Side-chain changes in a nanobody against a phosphoribosyltransferase

The starting design is a nanobody (VHH) that sits across a patch of helix, strand and loop on its target, a phosphoribosyltransferase. Its CDR3 loop runs along a strand, while CDR2 rests against the helix. All structures and binding outcomes here are computer predictions, not measurements.

Target sequence: MKIRNYSWNDFDAAVMASQRPEGKSLYGLPRGGLIFAVALSHKYNLPLIDYPDSHTILIDDIADKGKNIYKARQQFGLLTAVVLVKRHSCRASNILFIEEVKTEDWIVFPWENKEKAQEDYRQYISRK

Starting nanobody: QVQLVESGGGLVQAGDSLTLSCAASGRSISRYTMGWFRQHPGKEREFVASIKWSGNSTYYADSVKGRFTISRDDVKNMVYLQMNSLKPEDTAVYYCAASDSEGFVRYAEDIDYWGQGTQVTVSS

Computed backbone of the complex, before any changes:
């Protein structure tokens, strides 16, 4: 298991490679999903909303086990999700993704504090 | 099982163009995300470009964006890398790569099938 740094350049490339979400509004899952949702909102002129409806697309940064998406779906209905990164082992349905990762490598996004993220990773590995 | 064979590498001068080809066999690539990686002497393989199996969406490493173009021909089972404005820094062994993912794959560890590689050398 390695640390993989996801750069701002990687983020820009992912937004460029994205397709317009098929919906009328976007809901970003806090916290990292908000950053991608803002980028998609600007690119495709789609409103960001505080309370999803049946035409809303959920936006997140990573779908690891899908817990945040699952939790949002329990509250707001079976909405399509769009993420930057999907882990291959994530079995949740109806997730569109820019990139897939098949390993268990730790991904650090550019908006995260790098020292804190590396410390969290070391603590996680030390428990294994 | 997919087998990948690269061709088109060689020695060129800085500023030249070169087209790499990747012939796939064993299965149709129509359901595979295809890509190119390269390996500089003494370094790990690095991502160059990827093209999804649907919609012809492409994804490029920052170092090659605007100069390289990936394309695919699923009927001929071929993938191409058009390399323009070549620089000495582009000198590497170039590998064709395939993944059964629906999204882009940028990490060598996530690739399912590799070609044997073709050498590109750019002299100054």
């Amino acid at each position: 298991m390695k640390i993989r740094n996801y750069s701002w350049n990687d983020f820009d490339a992912a937004v460029m490679a994205s397709q317009r979400p098929e919906g009328k509004s976007l809901y970003g899952l806090p916290r990292g999903g908000l950053i991608f949702a803002v980028a998609l909102s600007h690119k495709y002129n789609l409103p960001l909303i505080d309370y999803p409806d049946s035409h809303t697309i959920l936006i997140d940064d990573i779908a690891d086990k899908g817990k945040n998406i699952y939790k949002a779906r329990q509250q707001f209905g079976l909405l399509t999700a769009v993420v930057l990164v999907k882990r291959h082992s994530c079995r949740a349905s109806n997730i569109l993704f820019i990139e897939e990762v098949k390993t268990e490598d730790w991904i650090v996004f550019p908006w995260e504090n790098k020292e804190k993220a590396q410390e969290d990773y070391r603590q996680y590995i030390s428990r294994k | 099982q997919v087998q990948l064979v690269e061709s088109g590498g060689g020695l060129v001068q800085a500023g030249d163009s070169l087209t790499l080809s990747c012939a796939a066999s064993g299965r149709s690539i129509s359901r595979y995300t295809m890509g190119w990686f390269r390996q500089h002497p003494g370094k790990e393989r690095e991502f160059v470009a990827s093209i999804k199996w649907s919609g012809n969406s492409t994804y490029y490493a920052d170092s090659v964006k605007g100069r390289f173009t990936i394309s695919r021909d699923d009927v001929k089972n071929m993938v191409y890398l058009q390399m323009n404005s070549l620089k000495p820094e582009d000198t590497a062994v170039y590998y064709c790569a395939a993944s059964d993912s629906e999204g882009f794959v940028r990490y060598a560890e996530d690739i399912d099938y590799w070609g044997q590689g073709t050498q590109v050398t750019v002299s100054s």

Residues are numbered sequentially along each chain, not by an antibody scheme. In CDR3, binder F104 forms backbone hydrogen bonds with target I98 and E100 and lays its ring against target A17 and I98. Salt bridges surround it, linking binder R106 to target D10 and E99, binder E109 to target K2 and R4, binder D110 to target R4, and binder D100 and D112 to target K102. In CDR2, binder Y59 meets target D10 and A13. Each design is built on and compared with the baseline, the best design so far.

With Y59W in place, predicted binding is much stronger than for the starting design. The tyrosine hydrogen-bonds to the backbone of target D10 and leans on A13. Tryptophan gives up that bond but covers target D10, A13, A14 and I98. Alanines leave a shallow, nonpolar surface on a helix, and burying it under a broader ring is probably worth more than the hydrogen bond. This design becomes the baseline.

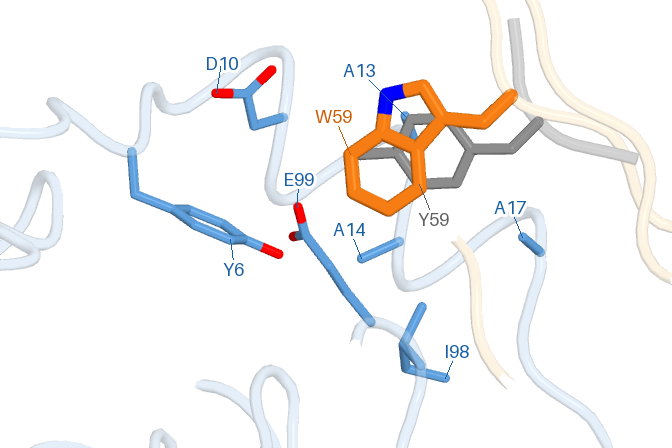
Y59W near target D10, A13, A14 and I98, with the old side chain gray, the new one orange and target residues blue. These views use one predicted model apiece and draw its polar contacts as dashes; the text goes by what most predictions agree on, which may be fewer bonds.

The S54D, R106V, D110Y variant shows far poorer predicted binding and has no reliable placement on the target. In the baseline, binder S54 only grazes target Q19, but binder R106 pairs with target D10 and E99, and binder D110 with target R4. Neither valine nor tyrosine can form those salt bridges, a likely cause, although the three effects cannot be separated. The baseline stands.

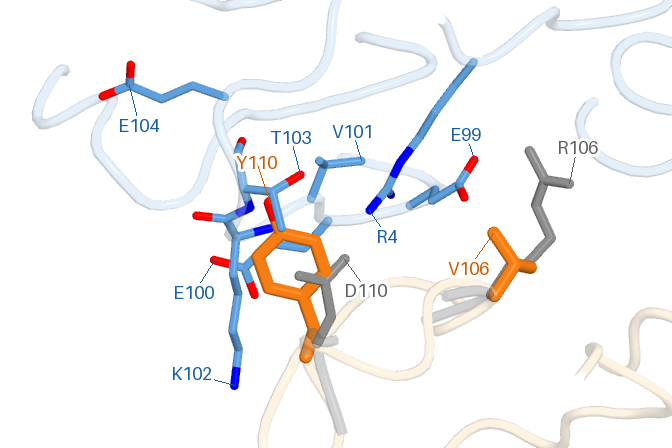
D110Y and R106V, overlaid on the baseline pose near target R4, E99, V101 and K102.

For G103A, F104Y and Y107F together, predicted affinity is severely compromised, and no dependable complex emerges. In the baseline, binder G103 skims target F97 and I98, binder F104 lies against A17 and I98, and binder Y107 rests on R4. An added methyl at 103 may crowd the strand, and a hydroxyl at 104 may suit its nonpolar surroundings poorly. None of the changes is kept.

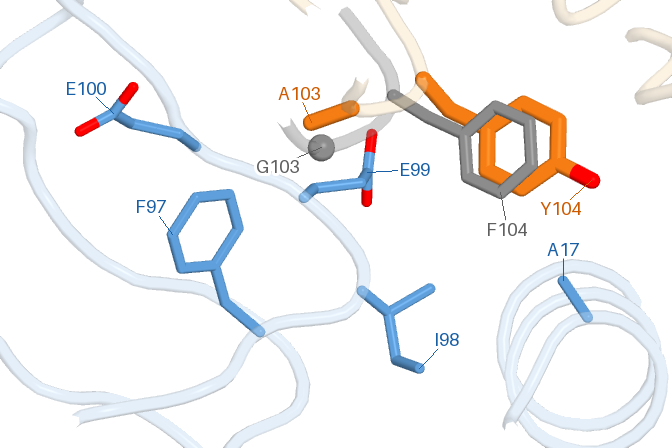
F104Y and G103A beside target A17, F97, I98 and E100.

When F104Y, Y107R and D110N are modeled, the complex is greatly destabilized, leaving its geometry uncertain. Besides adding the hydroxyl at 104 again, this design puts a positive side chain where tyrosine touches target R4 and neutralizes the aspartate paired with that same arginine. The local charge balance plausibly turns repulsive. The baseline is retained.

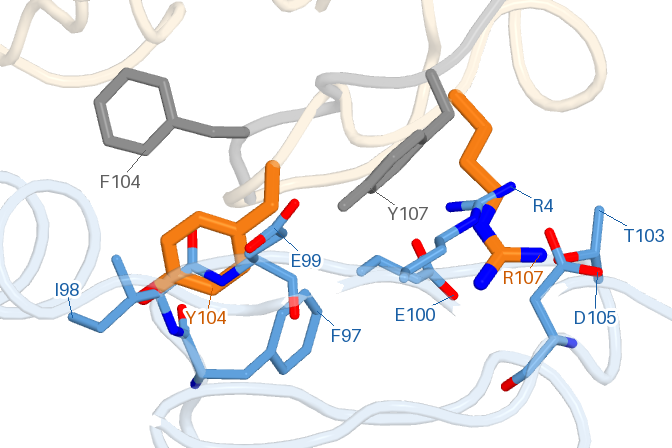
F104Y and Y107R, overlaid on the baseline pose near target R4, I98 and E100.

With V105N in place, binding is predicted to be much weaker than for the baseline. The valine hardly contacts target E100, whereas asparagine hydrogen-bonds to its backbone. However, the nanobody shifts, and target E100 loses its hydrogen bonds to binder S101 and the backbone of binder F104. The new polar group seems to compete with the existing pairing, so a bond gained can be a net loss. Valine stays.

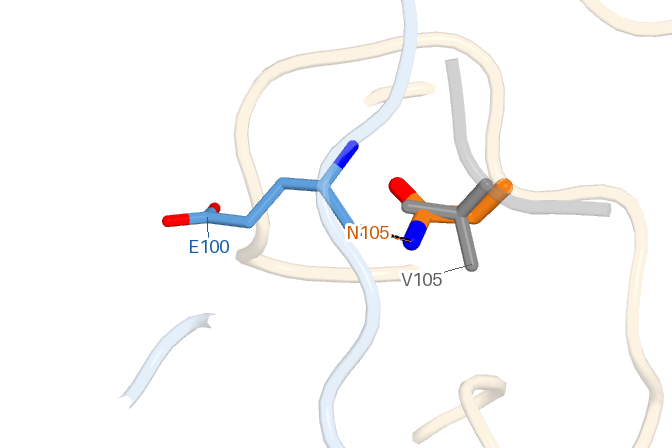
V105N beside target E100.

The R31K, T58A, E109D variant shows better predicted binding. Binder position 31 has no lasting target contact before or after, and position 58 only brushes target A17 either way. The shorter acid at 109 keeps the salt bridge to target K2, loses the one to R4 and lies near the like charge of target D105. These contacts do not explain the gain. All three changes enter the baseline.

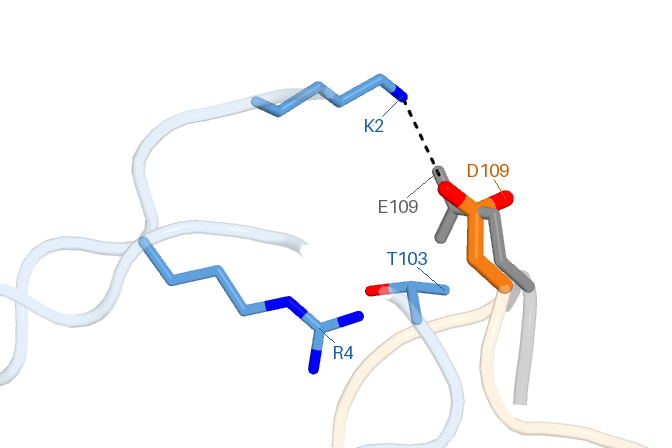
E109D with target K2, R4 and T103.

Expected affinity with D100E, R106I and D109E is heavily compromised, with no trustworthy pose. Both acid swaps preserve charge while lengthening the side chains that pair with target K102 and K2. Isoleucine at 106 is the more drastic change, removing the charge that binds target D10 and E99, and is the likeliest cause. The changes are dropped.

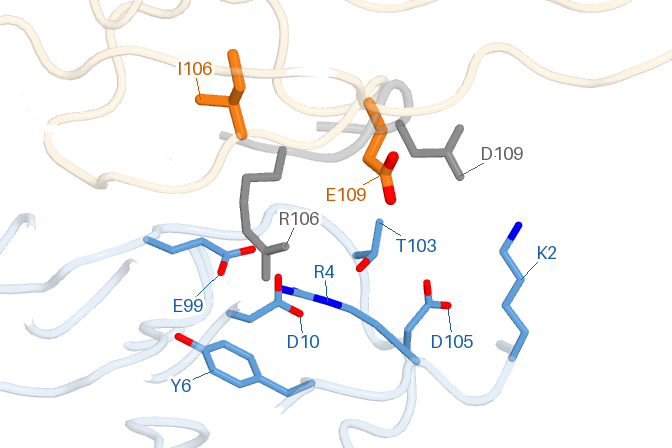
D109E and R106I near target K2, R4, D10 and E99.

When S54V, S57A and W59Y are modeled, the complex is strongly destabilized. Binder position 54 still only grazes target Q19, and alanine at 57 loses the serine's hydrogen bond to the backbone of target A17. Tyrosine at 59 regains its bond to target D10 but stops covering A14 and I98. Since Y59W alone helps so much, its reversal probably accounts for much of the loss. The baseline holds.

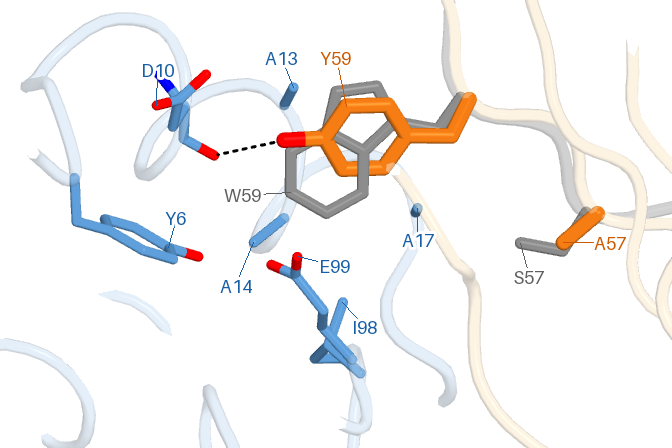
W59Y and S57A near target D10, A13, A14, A17 and I98.

With G103I alone, computed binding is far weaker than for the baseline, and the nanobody finds no convincing position. Glycine makes only faint contact with target F97 and I98, but a residue can matter by taking up little room. A bulky, branched side chain may collide with the strand or restrict the turn that positions binder F104. Glycine stays.

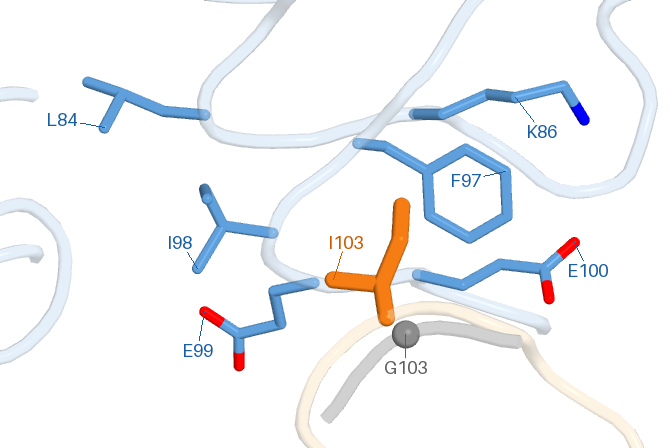
G103I, overlaid on the baseline pose near target L84, F97 and I98.

The G55T, S57A, S101T variant shows better binding in the prediction. Binder T55 now rests against target Q19, where glycine makes no steady contact, and binder T101 keeps the serine's hydrogen bond and packing with target E100. Binder A57 again lacks the bond to target A17, while binder D100 trades its salt bridge with target K102 for a backbone hydrogen bond. The added packing on Q19 may supply the gain, but no design isolates it. All three changes carry forward.

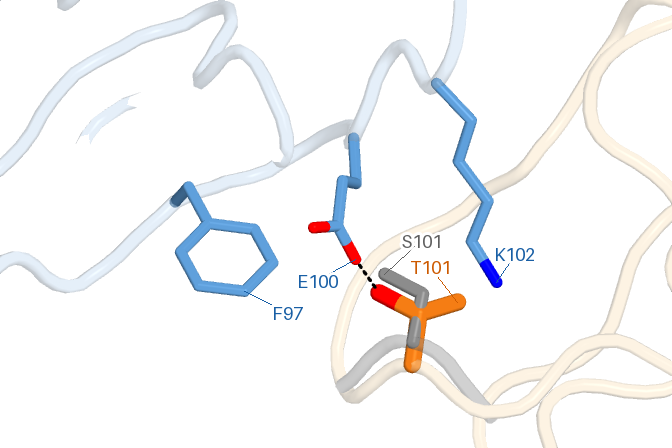
S101T with target F97, E100 and K102.

For F104L, R106I and Y107E, predicted affinity falls sharply, and no reliable pose remains. The design removes the aromatic ring against target A17 and I98, the charge facing target D10 and E99, and the ring on target R4. Glutamate could in principle attract R4, but any such benefit appears too small to compensate. The baseline is unchanged.

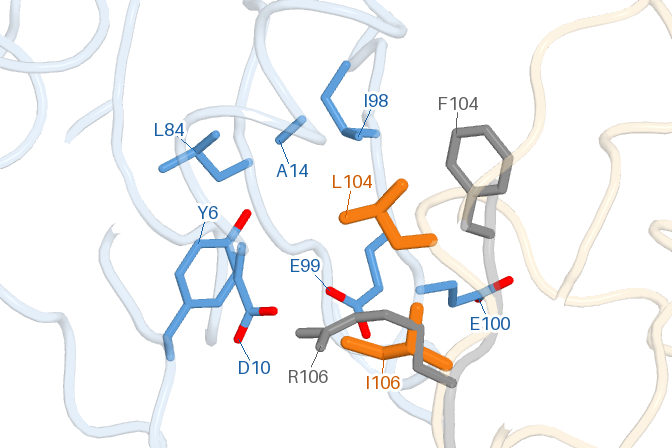
F104L and R106I, overlaid on the baseline pose near target D10, I98 and E99.

Modeling W59Y, F104I and Y107F gives a much less stable complex. Tyrosine at 59 no longer reaches target I98. Isoleucine at 104 preserves the backbone pairing but loses target A17, while phenylalanine at 107 touches target V101 as well as R4. Elsewhere, binder K52 gains contacts with target F97 and I98, but binder D100 and T101 lose their hydrogen bonds. Thinner coverage of the nonpolar patch probably outweighs the gains, and the design is set aside.

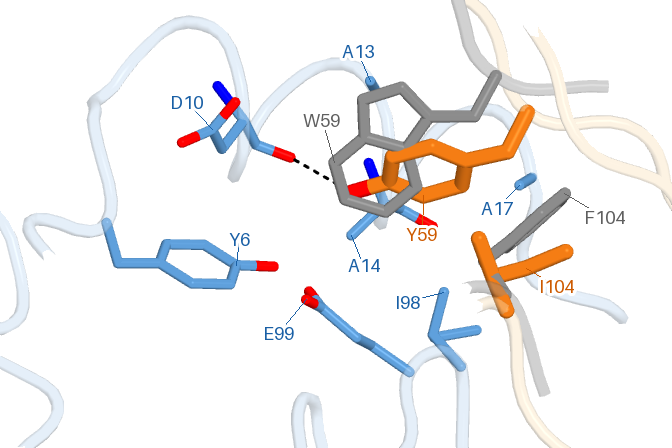
W59Y and F104I near target D10, A13, A14, A17 and I98.

With W59H, D100Y and F104R in place, binding is expected to be much weaker than for the baseline, and the placement is uncertain. Both large rings on target I98 give way to polar or charged groups, which are costly to bury there. Tyrosine at 100 also adds bulk near target K102. Any of these could contribute, and none is kept.

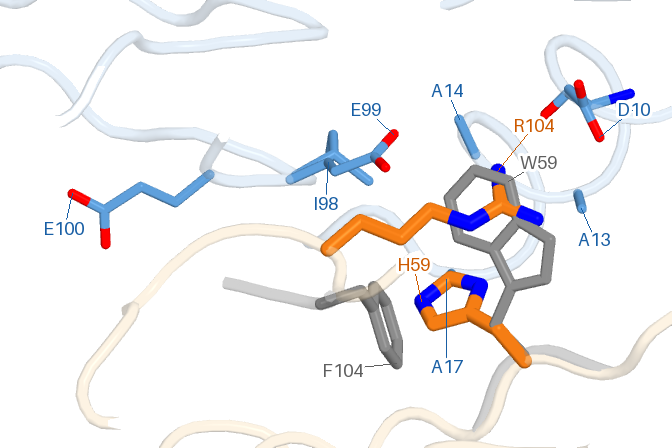
W59H and F104R, overlaid on the baseline pose near target A13, A14, A17 and I98.

The D100H, D109Q, D110Q variant shows far poorer computed binding. Binder H100 scarcely reaches target K102. Binder Q109 hydrogen-bonds to target R4 and touches T103, and binder Q110 bonds to the backbone of target E100. Yet the salt bridges to target K2 and R4 are gone, as is the backbone bond between binder F104 and target E100. Neutral groups seem poor substitutes for acids on this positive surface. The baseline keeps its aspartates.

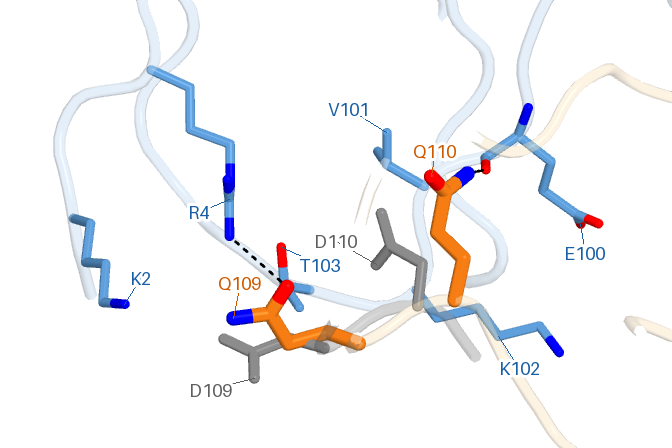
D110Q and D109Q near target K2, R4, E100, K102 and T103.

Predicted affinity for S99A, D100N and Y107R is compromised. Binder positions 99 and 100 lose their hydrogen bonds to target K102. Arginine at 107 still lies against target R4, but now brings like charges together. Binder W59 gains contact with target E99, while binder F104 again loses its backbone bond to target E100. Lost bonds and repulsion may both contribute, and the changes are not adopted.

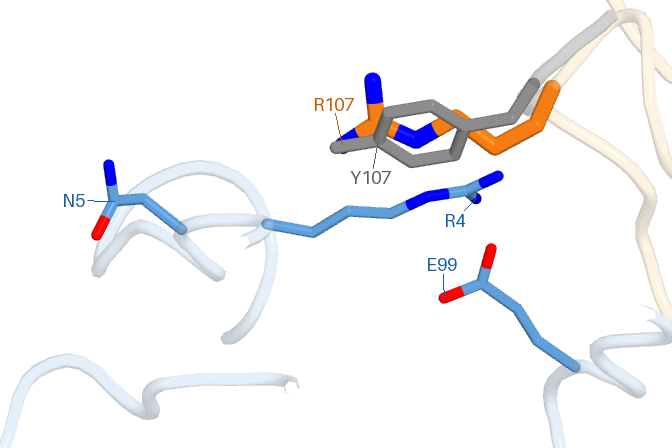
Y107R with target R4, N5 and E99.

The best design overall carries R31K, G55T, S57A, T58A, Y59W, S101T and E109D. It is predicted to bind far better than the starting design, with a confidently modeled interface.

Final nanobody: QVQLVESGGGLVQAGDSLTLSCAASGRSISKYTMGWFRQHPGKEREFVASIKWSTNAAWYADSVKGRFTISRDDVKNMVYLQMNSLKPEDTAVYYCAASDTEGFVRYADDIDYWGQGTQVTVSS

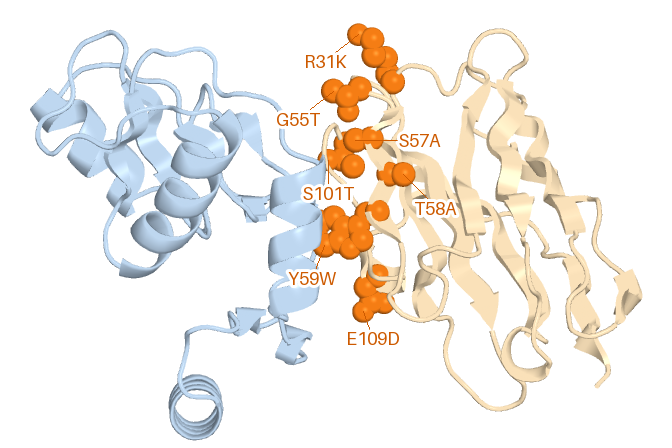
The final complex, with the target pale blue, the binder pale orange and side chains that differ from the start as orange spheres.

For this target, the predictions favor large aromatic side chains over the nonpolar patch of target A13, A14, A17 and I98. Tryptophan at binder position 59 has the clearest support. Phenylalanine at 104 also appears preferred, though it is only ever replaced alongside other changes. Its backbone pairs with target I98 and E100, and its neighbors are best left as G103 and V105, avoiding bulk at the first and a competing amide at the second.

Around that core, the predictions favor complementary charge, on the evidence of combined changes: binder R106 facing target D10 and E99, and acids at binder 109, 110 and 112 facing target K2, R4 and K102. Small hydroxyl-bearing residues fit at binder 55, 99 and 101. The changes to avoid are those that shrink the aromatic cover, strip these charges, place a positive side chain against target R4 or loosen the backbone pairing along the target's strand.